# Side-chain replacements in a minibinder against glutamate racemase

Target, glutamate racemase from Peptoniphilus: MAKIGIFDSGVGGVSVLKELLKVLPDEEYIYYCDQKNLPYGEKTPGEIRNLTKTSFNFIDRQNVDMVVIACNTATANAERYLKAIFGFPIFGIIRSGISEIVKATKNNKILIIATESTVENGIYQEKIKSLVPNADVRAKGCSNLVRAVEDGHIDDELAVQVVKEYLEEYRDFEFDTLVLGCTHFPLARPAIEKVLEEMDKEVTIVDPAKSLAETVSEFLQDRDFENKRSGIKLYTSHSSNDLSKMVKSILNMDCNEEEINEEDYKD

Starting minibinder, 79 residues: QTPREVLKELLDRIVELLPDDPEADKLFDIVLDAADFDDDDLYDFFKDIDPDEIKRLDREELLKLARELAEFVEELKKR

Modelled complex:
Amino acid sequence: MAKIGIFDSGVGGVSVLKELLKVLPDEEYIYYCDQKNLPYGEKTPGEIRNLTKTSFNFIDRQNVDMVVIACNTATANAERYLKAIFGFPIFGIIRSGISEIVKATKNNKILIIATESTVENGIYQEKIKSLVPNADVRAKGCSNLVRAVEDGHIDDELAVQVVKEYLEEYRDFEFDTLVLGCTHFPLARPAIEKVLEEMDKEVTIVDPAKSLAETVSEFLQDRDFENKRSGIKLYTSHSSNDLSKMVKSILNMDCNEEEINEEDYKD
Amino acid sequence: QTPREVLKELLDRIVELLPDDPEADKLFDIVLDAADFDDDDLYDFFKDIDPDEIKRLDREELLKLARELAEFVEELKKR
Repeated sequence: MAKIGIFDSGVGGVSVLKELLKVLPDEEYIYYCDQKNLPYGEKTPGEIRNLTKTSFNFIDRQNVDMVVIACNTATANAERYLKAIFGFPIFGIIRSGISEIVKATKNNKILIIATESTVENGIYQEKIKSLVPNADVRAKGCSNLVRAVEDGHIDDELAVQVVKEYLEEYRDFEFDTLVLGCTHFPLARPAIEKVLEEMDKEVTIVDPAKSLAETVSEFLQDRDFENKRSGIKLYTSHSSNDLSKMVKSILNMDCNEEEINEEDYKD
Repeated sequence: QTPREVLKELLDRIVELLPDDPEADKLFDIVLDAADFDDDDLYDFFKDIDPDEIKRLDREELLKLARELAEFVEELKKR
């Protein structure tokens, strides 16, 4: 069994943990989020690399066998760097999702919702167009939905209103594929589905978290690890019980979160 | 010290000391492309550099080294 580190900027990575548990229920999971330094979506690439290096120093001290980068923003800006620095296998969320997106669309009209930093990075647009040059790929930064989910609004009227405000400008765009390019957005999927229904949009929703979980599962099939424990441990740079509440809400599990002082893990 | 080990220290130092420097941000992907080359390719650049020396560089010295590595990497890509 493996010891799997999961990094996210906040509580949204529980959507990735959910998909991992579906295919790999018996592994040990170390979940760490950097809530103290939210939001990631408005930070520069250099800031994101710095923060993720510190986060990975903590995760490394947990003696993990691998790390999953659940955060789209961290994947877009730091995955290559982190792979160059750390010796364990690292799996980012974006690459595995691109194939699923291309397979899902029939009319090559794709809408991506993500953070502003992920949209500005352009990684989804570039990778999709490299495989489907004629695709009409549009991307929207949705920072207020990230904030709503972090505050625990996932299926209530506030979540629905925030989603509605972002999607309204795409009423006349005939996209058949909506990409959830942030780990927070799968948690609000009921609100997203409600708004799409109200707009009479029939779209395939692609959550890259599923493809990422399948990639990790395939990787483990060919390998042996010495870890003999299972279960989930939750860590955060700033504890407000938001992570424990999200795990209870999404996974129906009682897990206590532990706050760490990220200053102890700066070089 | 292998070229790989020196490269890791240089990348870490840039991320630590220059996270908000616009020139460092532009150079970072080019410098990071060095990780795609073998130690043999990187040897001539790194052979006399100790990782501990990189830890002592100030911002201007580090940025100068990053420019030099970026130029070296661009020449490697032409081969």

The site is mostly helical. One stretch of the target presents P45, G46, R49, N50 and K53, and another presents R80, Y81, A84 and I85, so positive charges flank an aromatic and aliphatic patch. The binder meets this surface with K8, L11, D12 and V15 on its first helix, P19 in the following loop, and D25, F28, D29, L32, D33 and D36 on its second helix.

All structures and binding effects described here come from computation, not from measurement.

## Round 1: V15M

The V15M change seems to hurt predicted binding badly compared with the starting design. On the binder's first helix, V15 rests against target R49, N50 and Y81 and makes a backbone hydrogen bond to N50. Methionine reaches the same residues but loses that bond. Binder P19 also leaves target G46, and binder D25 loses its salt bridge to target R49, which suggests that the longer side chain pushes the neighboring surfaces apart. Valine stays.

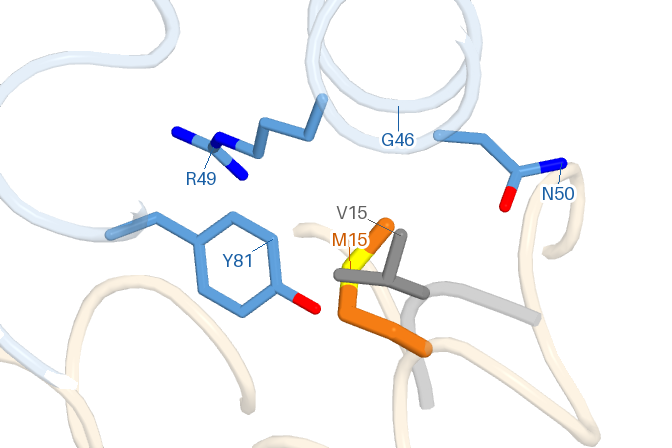
V15M with target G46, R49, N50 and Y81, showing the old side chain in gray, the new one in orange and the target residues in blue. Throughout, dashed lines are the polar contacts of just the one model drawn; some don't hold up in repeat predictions, and the text doesn't count them.

## Round 2: F28Q

Basically, F28Q pushes predicted binding far below that of the starting design. F28, on the binder's second helix, lies against target R49 and Y81, where its ring offers a flat surface to both arginine and tyrosine. With glutamine, the binder cannot be placed reliably on the target. A flexible, polar side chain is probably a poor substitute for that ring, and the replacement is dropped.

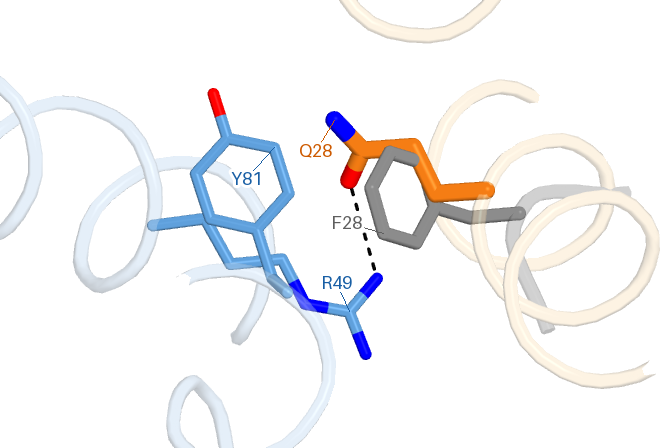
F28Q beside target R49 and Y81.

## Round 3: L32A

L32A is expected to weaken the complex with the target. Leucine at this second-helix position touches target R80 and Y81, whereas alanine reaches only R80. New contacts appear between binder D29 and target R80 and between binder A35 and target A84. However, binder V15 loses its backbone hydrogen bond to target N50, and binder D36 loses its salt bridge to R80. The gains apparently do not repay the losses, and the starting design stands.

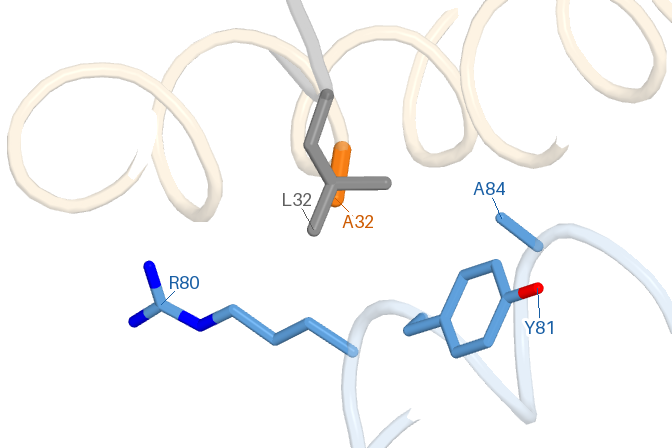
L32A with target R80, Y81 and A84.

## Round 4: L32F

Per the model, binding after L32F moves sharply downward relative to the starting design. Where leucine fits against target R80 and Y81, phenylalanine leaves no trustworthy bound arrangement from which to read contacts. Both are hydrophobic, so the likely difficulty is the size and rigidity of the ring. Leucine is kept.

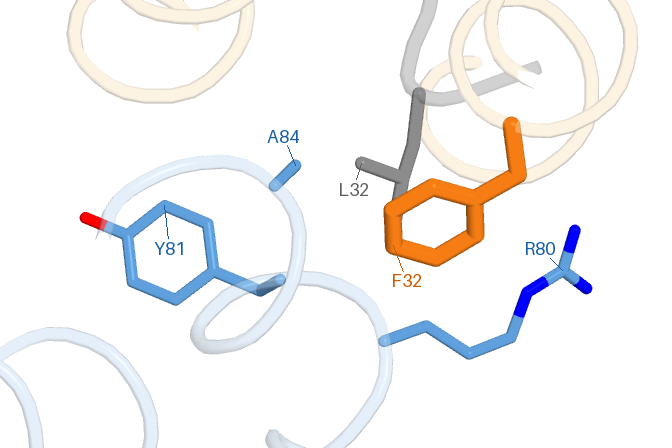
L32F near target R80, Y81 and A84.

## Round 5: D36R

Following D36R, the modelled complex is less stable than the starting one. D36, on the binder's second helix, forms a salt bridge with target R80. The replacement puts a positive charge beside that same arginine. Exchanging attraction for repulsion plausibly accounts for the decline, and aspartate remains.

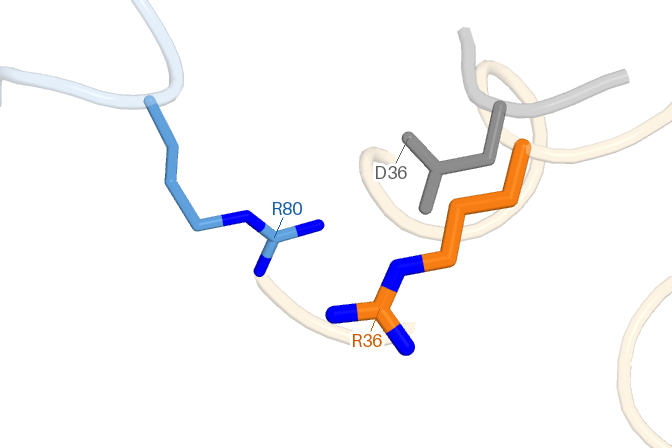
D36R next to target R80.

## Round 6: D33Y

For predicted binding, D33Y is very harmful. Binder D33 sits about a helical turn from D36 and also pairs with target R80. Tyrosine removes the negative charge and adds a bulky ring. The variant has no dependable placement on the target, so the missing salt bridge is only a likely cause. The starting design is still the best design so far.

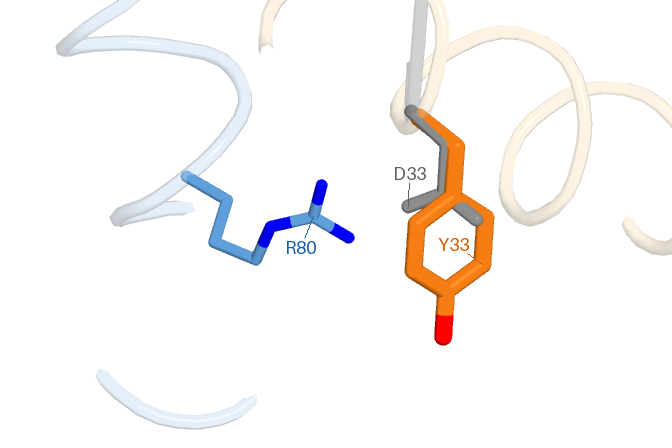
D33Y, laid onto the earlier design's pose, with target R80.

## Round 7: A35H

The A35H change seems to help, improving predicted binding over the starting design. Alanine at this second-helix position only grazes target A84, while histidine extends far enough to rest against it. The ring probably fills space left open beside the small target side chain. A35H is carried forward in the best design so far.

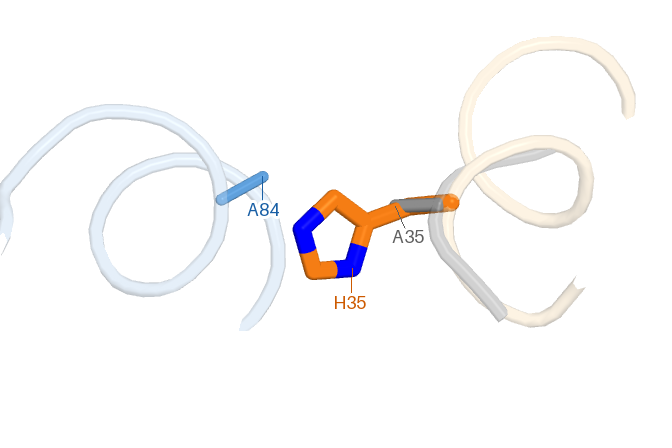
A35H beside target A84.

## Round 8: L11Y

L11Y pushes computed binding steeply downward from the A35H design. L11, on the binder's first helix, makes a nonpolar contact with target Y81. With tyrosine, the model finds no convincing way to seat the binder. The longer ring may crowd the target, or its hydroxyl may be buried without a partner, but there are no reliable contacts to decide the matter. Leucine stays.

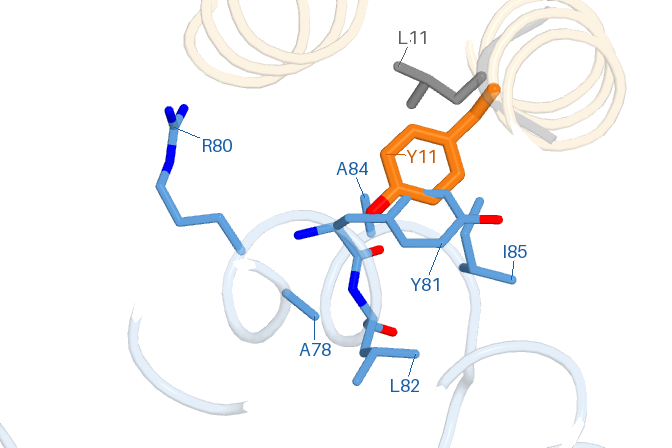
L11Y, superimposed on the earlier design's pose, with target A78, R80, Y81, L82, A84 and I85.

## Round 9: L32W

L32W is expected to weaken the complex greatly compared with the A35H design. Leucine's fit against target R80 and Y81 gives way to an uncertain binding geometry, as it does with phenylalanine. Taken with the alanine result, this suggests that binder position 32 needs enough length to reach Y81 but has little room for an aromatic ring. The replacement is discarded.

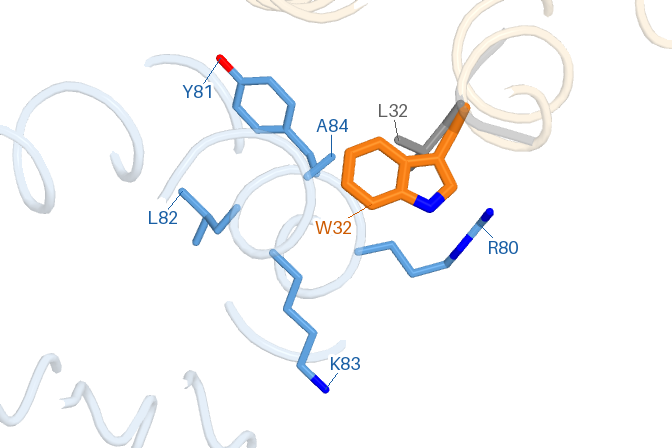
L32W, placed on the earlier design's pose, with target R80, Y81, L82, K83 and A84.

## Round 10: D25W

Per the model, binding after D25W falls far below the best design so far. In that design, D25 on the binder's second helix touches target P45, hydrogen bonds to the backbone of G46 and forms a salt bridge with R49. Tryptophan lies against target T44 and P45 but makes neither polar interaction. The backbone hydrogen bond between binder P19 and target E47 also disappears. Nonpolar surface appears unable to substitute for a well-placed carboxylate, so D25 is retained.

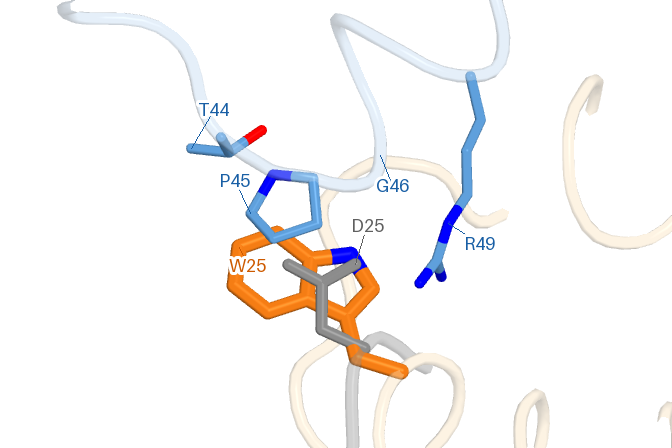
D25W with target T44, P45, G46 and R49.

## Round 11: D33W

Following D33W, the predicted complex is much less stable than with A35H alone. Aspartate's salt bridge to target R80 is replaced by a glancing contact. On the binder's other helix, D12 loses touch with target I85, and V15 loses its backbone hydrogen bond to target N50. Both aromatics tried here fare poorly, which points to a need for the acid, although lost charge and added bulk cannot be separated. D33 stays.

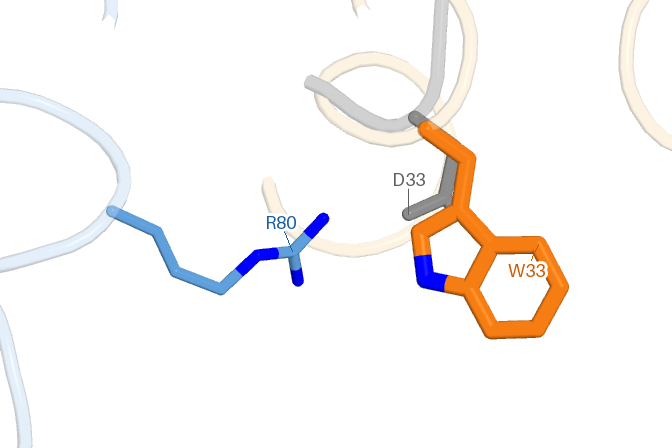
D33W next to target R80.

## Round 12: V15L

For modelled binding, V15L is strongly harmful relative to the A35H design. Leucine keeps valine's contacts with target R49 and Y81 and the backbone hydrogen bond to N50, but its packing shifts from N50 to G46. Binder K8 and D12 both lose contact with target I85, and K8 gives up its hydrogen bond to the I85 backbone while approaching the like charge of target K53. As with methionine, a side chain larger than valine seems to disturb the wider fit. Valine is kept.

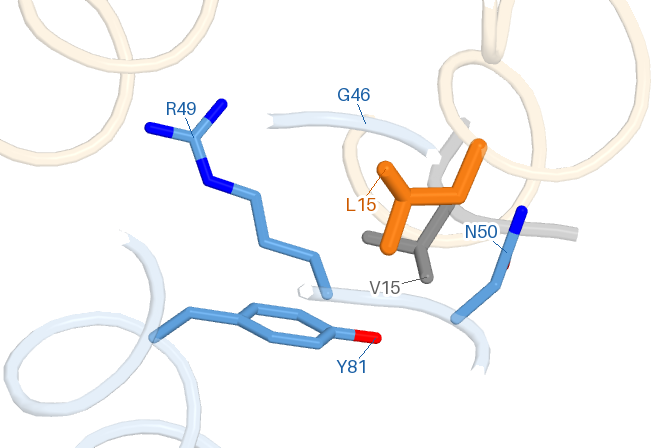
V15L among target G46, R49, N50 and Y81.

## Round 13: P19H

The P19H change seems to help predicted binding beyond the A35H design. In the binder's loop, proline touches target N50 and shares a backbone hydrogen bond with target E47. Histidine instead lies against target G46 and N50, and both the E47 bond and binder V15's backbone bond to N50 are absent. Better surface coverage or a freer loop may outweigh those losses, though the contacts alone do not settle it. P19H is carried forward with A35H.

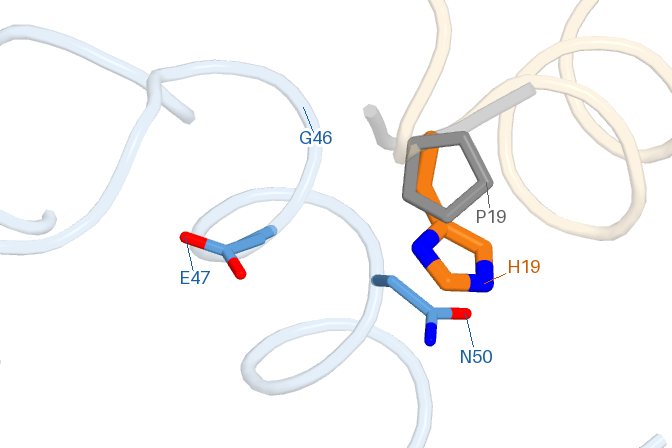
P19H with target G46, E47 and N50.

## Round 14: D12N

Basically, D12N pushes predicted binding upward from P19H/A35H. D12, on the binder's first helix, forms a salt bridge with target K53 but also sits near the negative charge of target D267. Asparagine is similar in shape and neutral, so both charge interactions vanish while the hydrogen bond to target Y81 and the contact with I85 remain. Binder L11 now reaches I85 too. Relief of repulsion and the added packing may be worth more than the salt bridge. The best design so far becomes D12N/P19H/A35H.

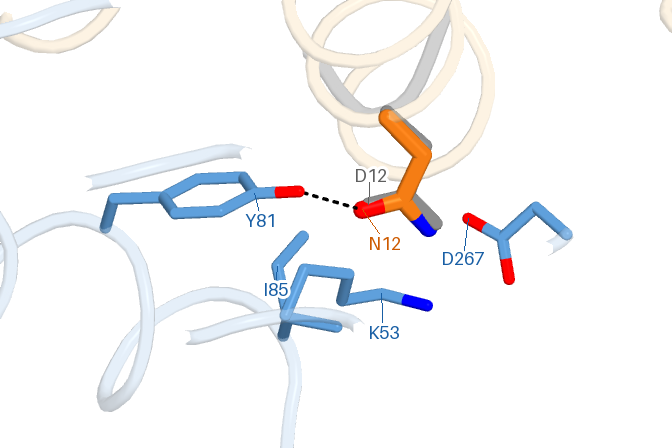
D12N with target K53, Y81, I85 and D267.

## Round 15: E16D

E16D is expected to leave the strength of the complex about unchanged. E16, on the binder's first helix, only brushes target N50 and D267. Aspartate gains a salt bridge with target K53, and binder V15 recovers its backbone hydrogen bond to N50, but the new carboxylate also lies close to D267. Attraction and repulsion may roughly cancel, and the replacement is not adopted.

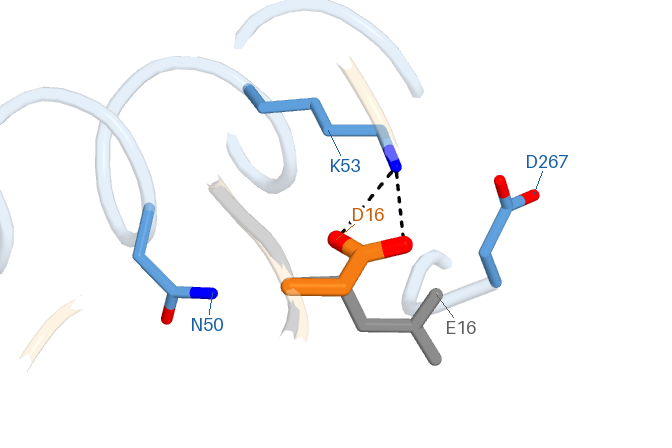
E16D near target N50, K53 and D267.

## Round 16: E16K

Per the model, binding after E16K moves neither clearly up nor down from the best design so far. Where glutamate makes only marginal contact, lysine rests against target D267 and hydrogen bonds to its backbone. These favorable-looking contacts do not explain the flat result, although ordering a flexible side chain and stripping its water could offset them. E16 remains.

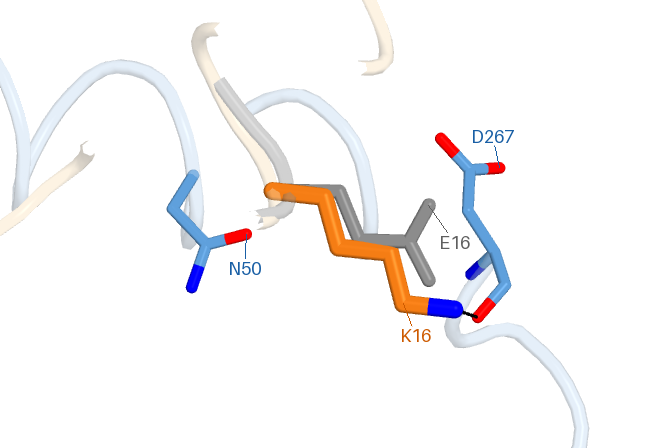
E16K with target N50 and D267.

## Round 17: H35W

Following H35W, the computed complex is about as stable as that of the best design so far. Tryptophan lies against target A84 just as histidine does, while binder L11 loses its contact with target I85. Histidine apparently supplies enough reach already, with no net benefit from a larger ring, and it is kept.

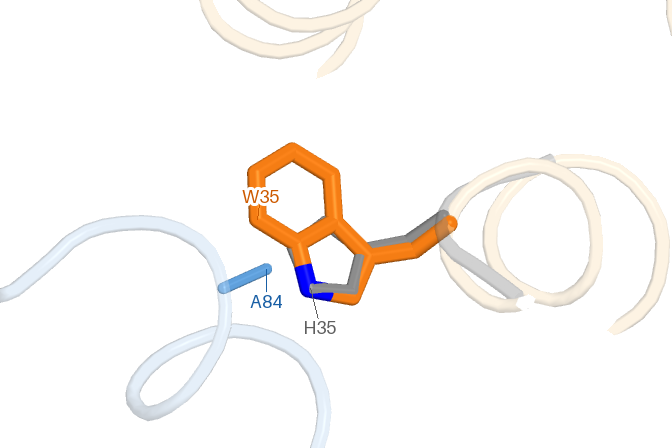
H35W beside target A84.

## The final design: D12N/P19H/A35H

The best design overall has this sequence: QTPREVLKELLNRIVELLHDDPEADKLFDIVLDAHDFDDDDLYDFFKDIDPDEIKRLDREELLKLARELAEFVEELKKR

It is predicted to bind far better than the starting design, and its interface is modelled with confidence.

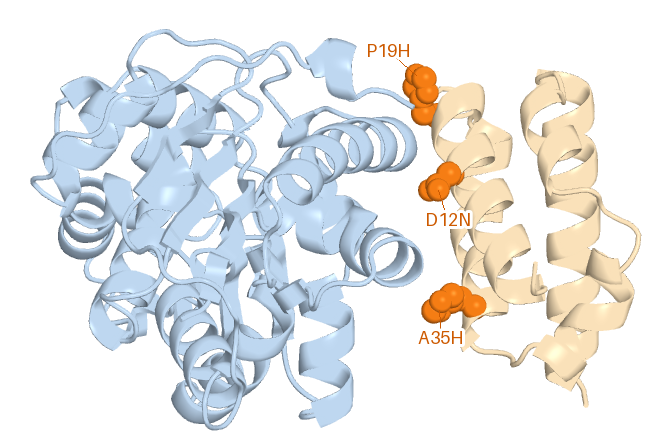
The whole final complex, with the target in pale blue, the binder in pale orange and the side chains changed by D12N/P19H/A35H as orange spheres.

## What this target wants from a binder

The predictions favor a closely fitted hydrophobic center around target Y81, made of binder L11, V15, F28 and L32. Among the residues tried, position 15 does best with compact valine, position 28 with an aromatic ring, and positions 11 and 32 with leucine. Around that center, they favor acids facing the target's arginines: binder D25 for R49, and binder D33 and D36 for R80.

Toward the edges, the predictions favor histidine at binder position 19, against target G46, E47 and N50, and a ring at position 35 that reaches target A84, with histidine and tryptophan about equal. At binder position 12, they prefer a neutral amide that hydrogen bonds to target Y81 without placing a negative charge near target D267. Binder position 16 tolerates either charge.

The changes to avoid, according to the predictions, are added bulk at binder positions 11, 15 and 32, trimming position 32 to alanine, exchanging the ring at 28 for a polar amide, replacing the acids at 25 or 33 with aromatics, and setting a positive charge at 36 beside target R80.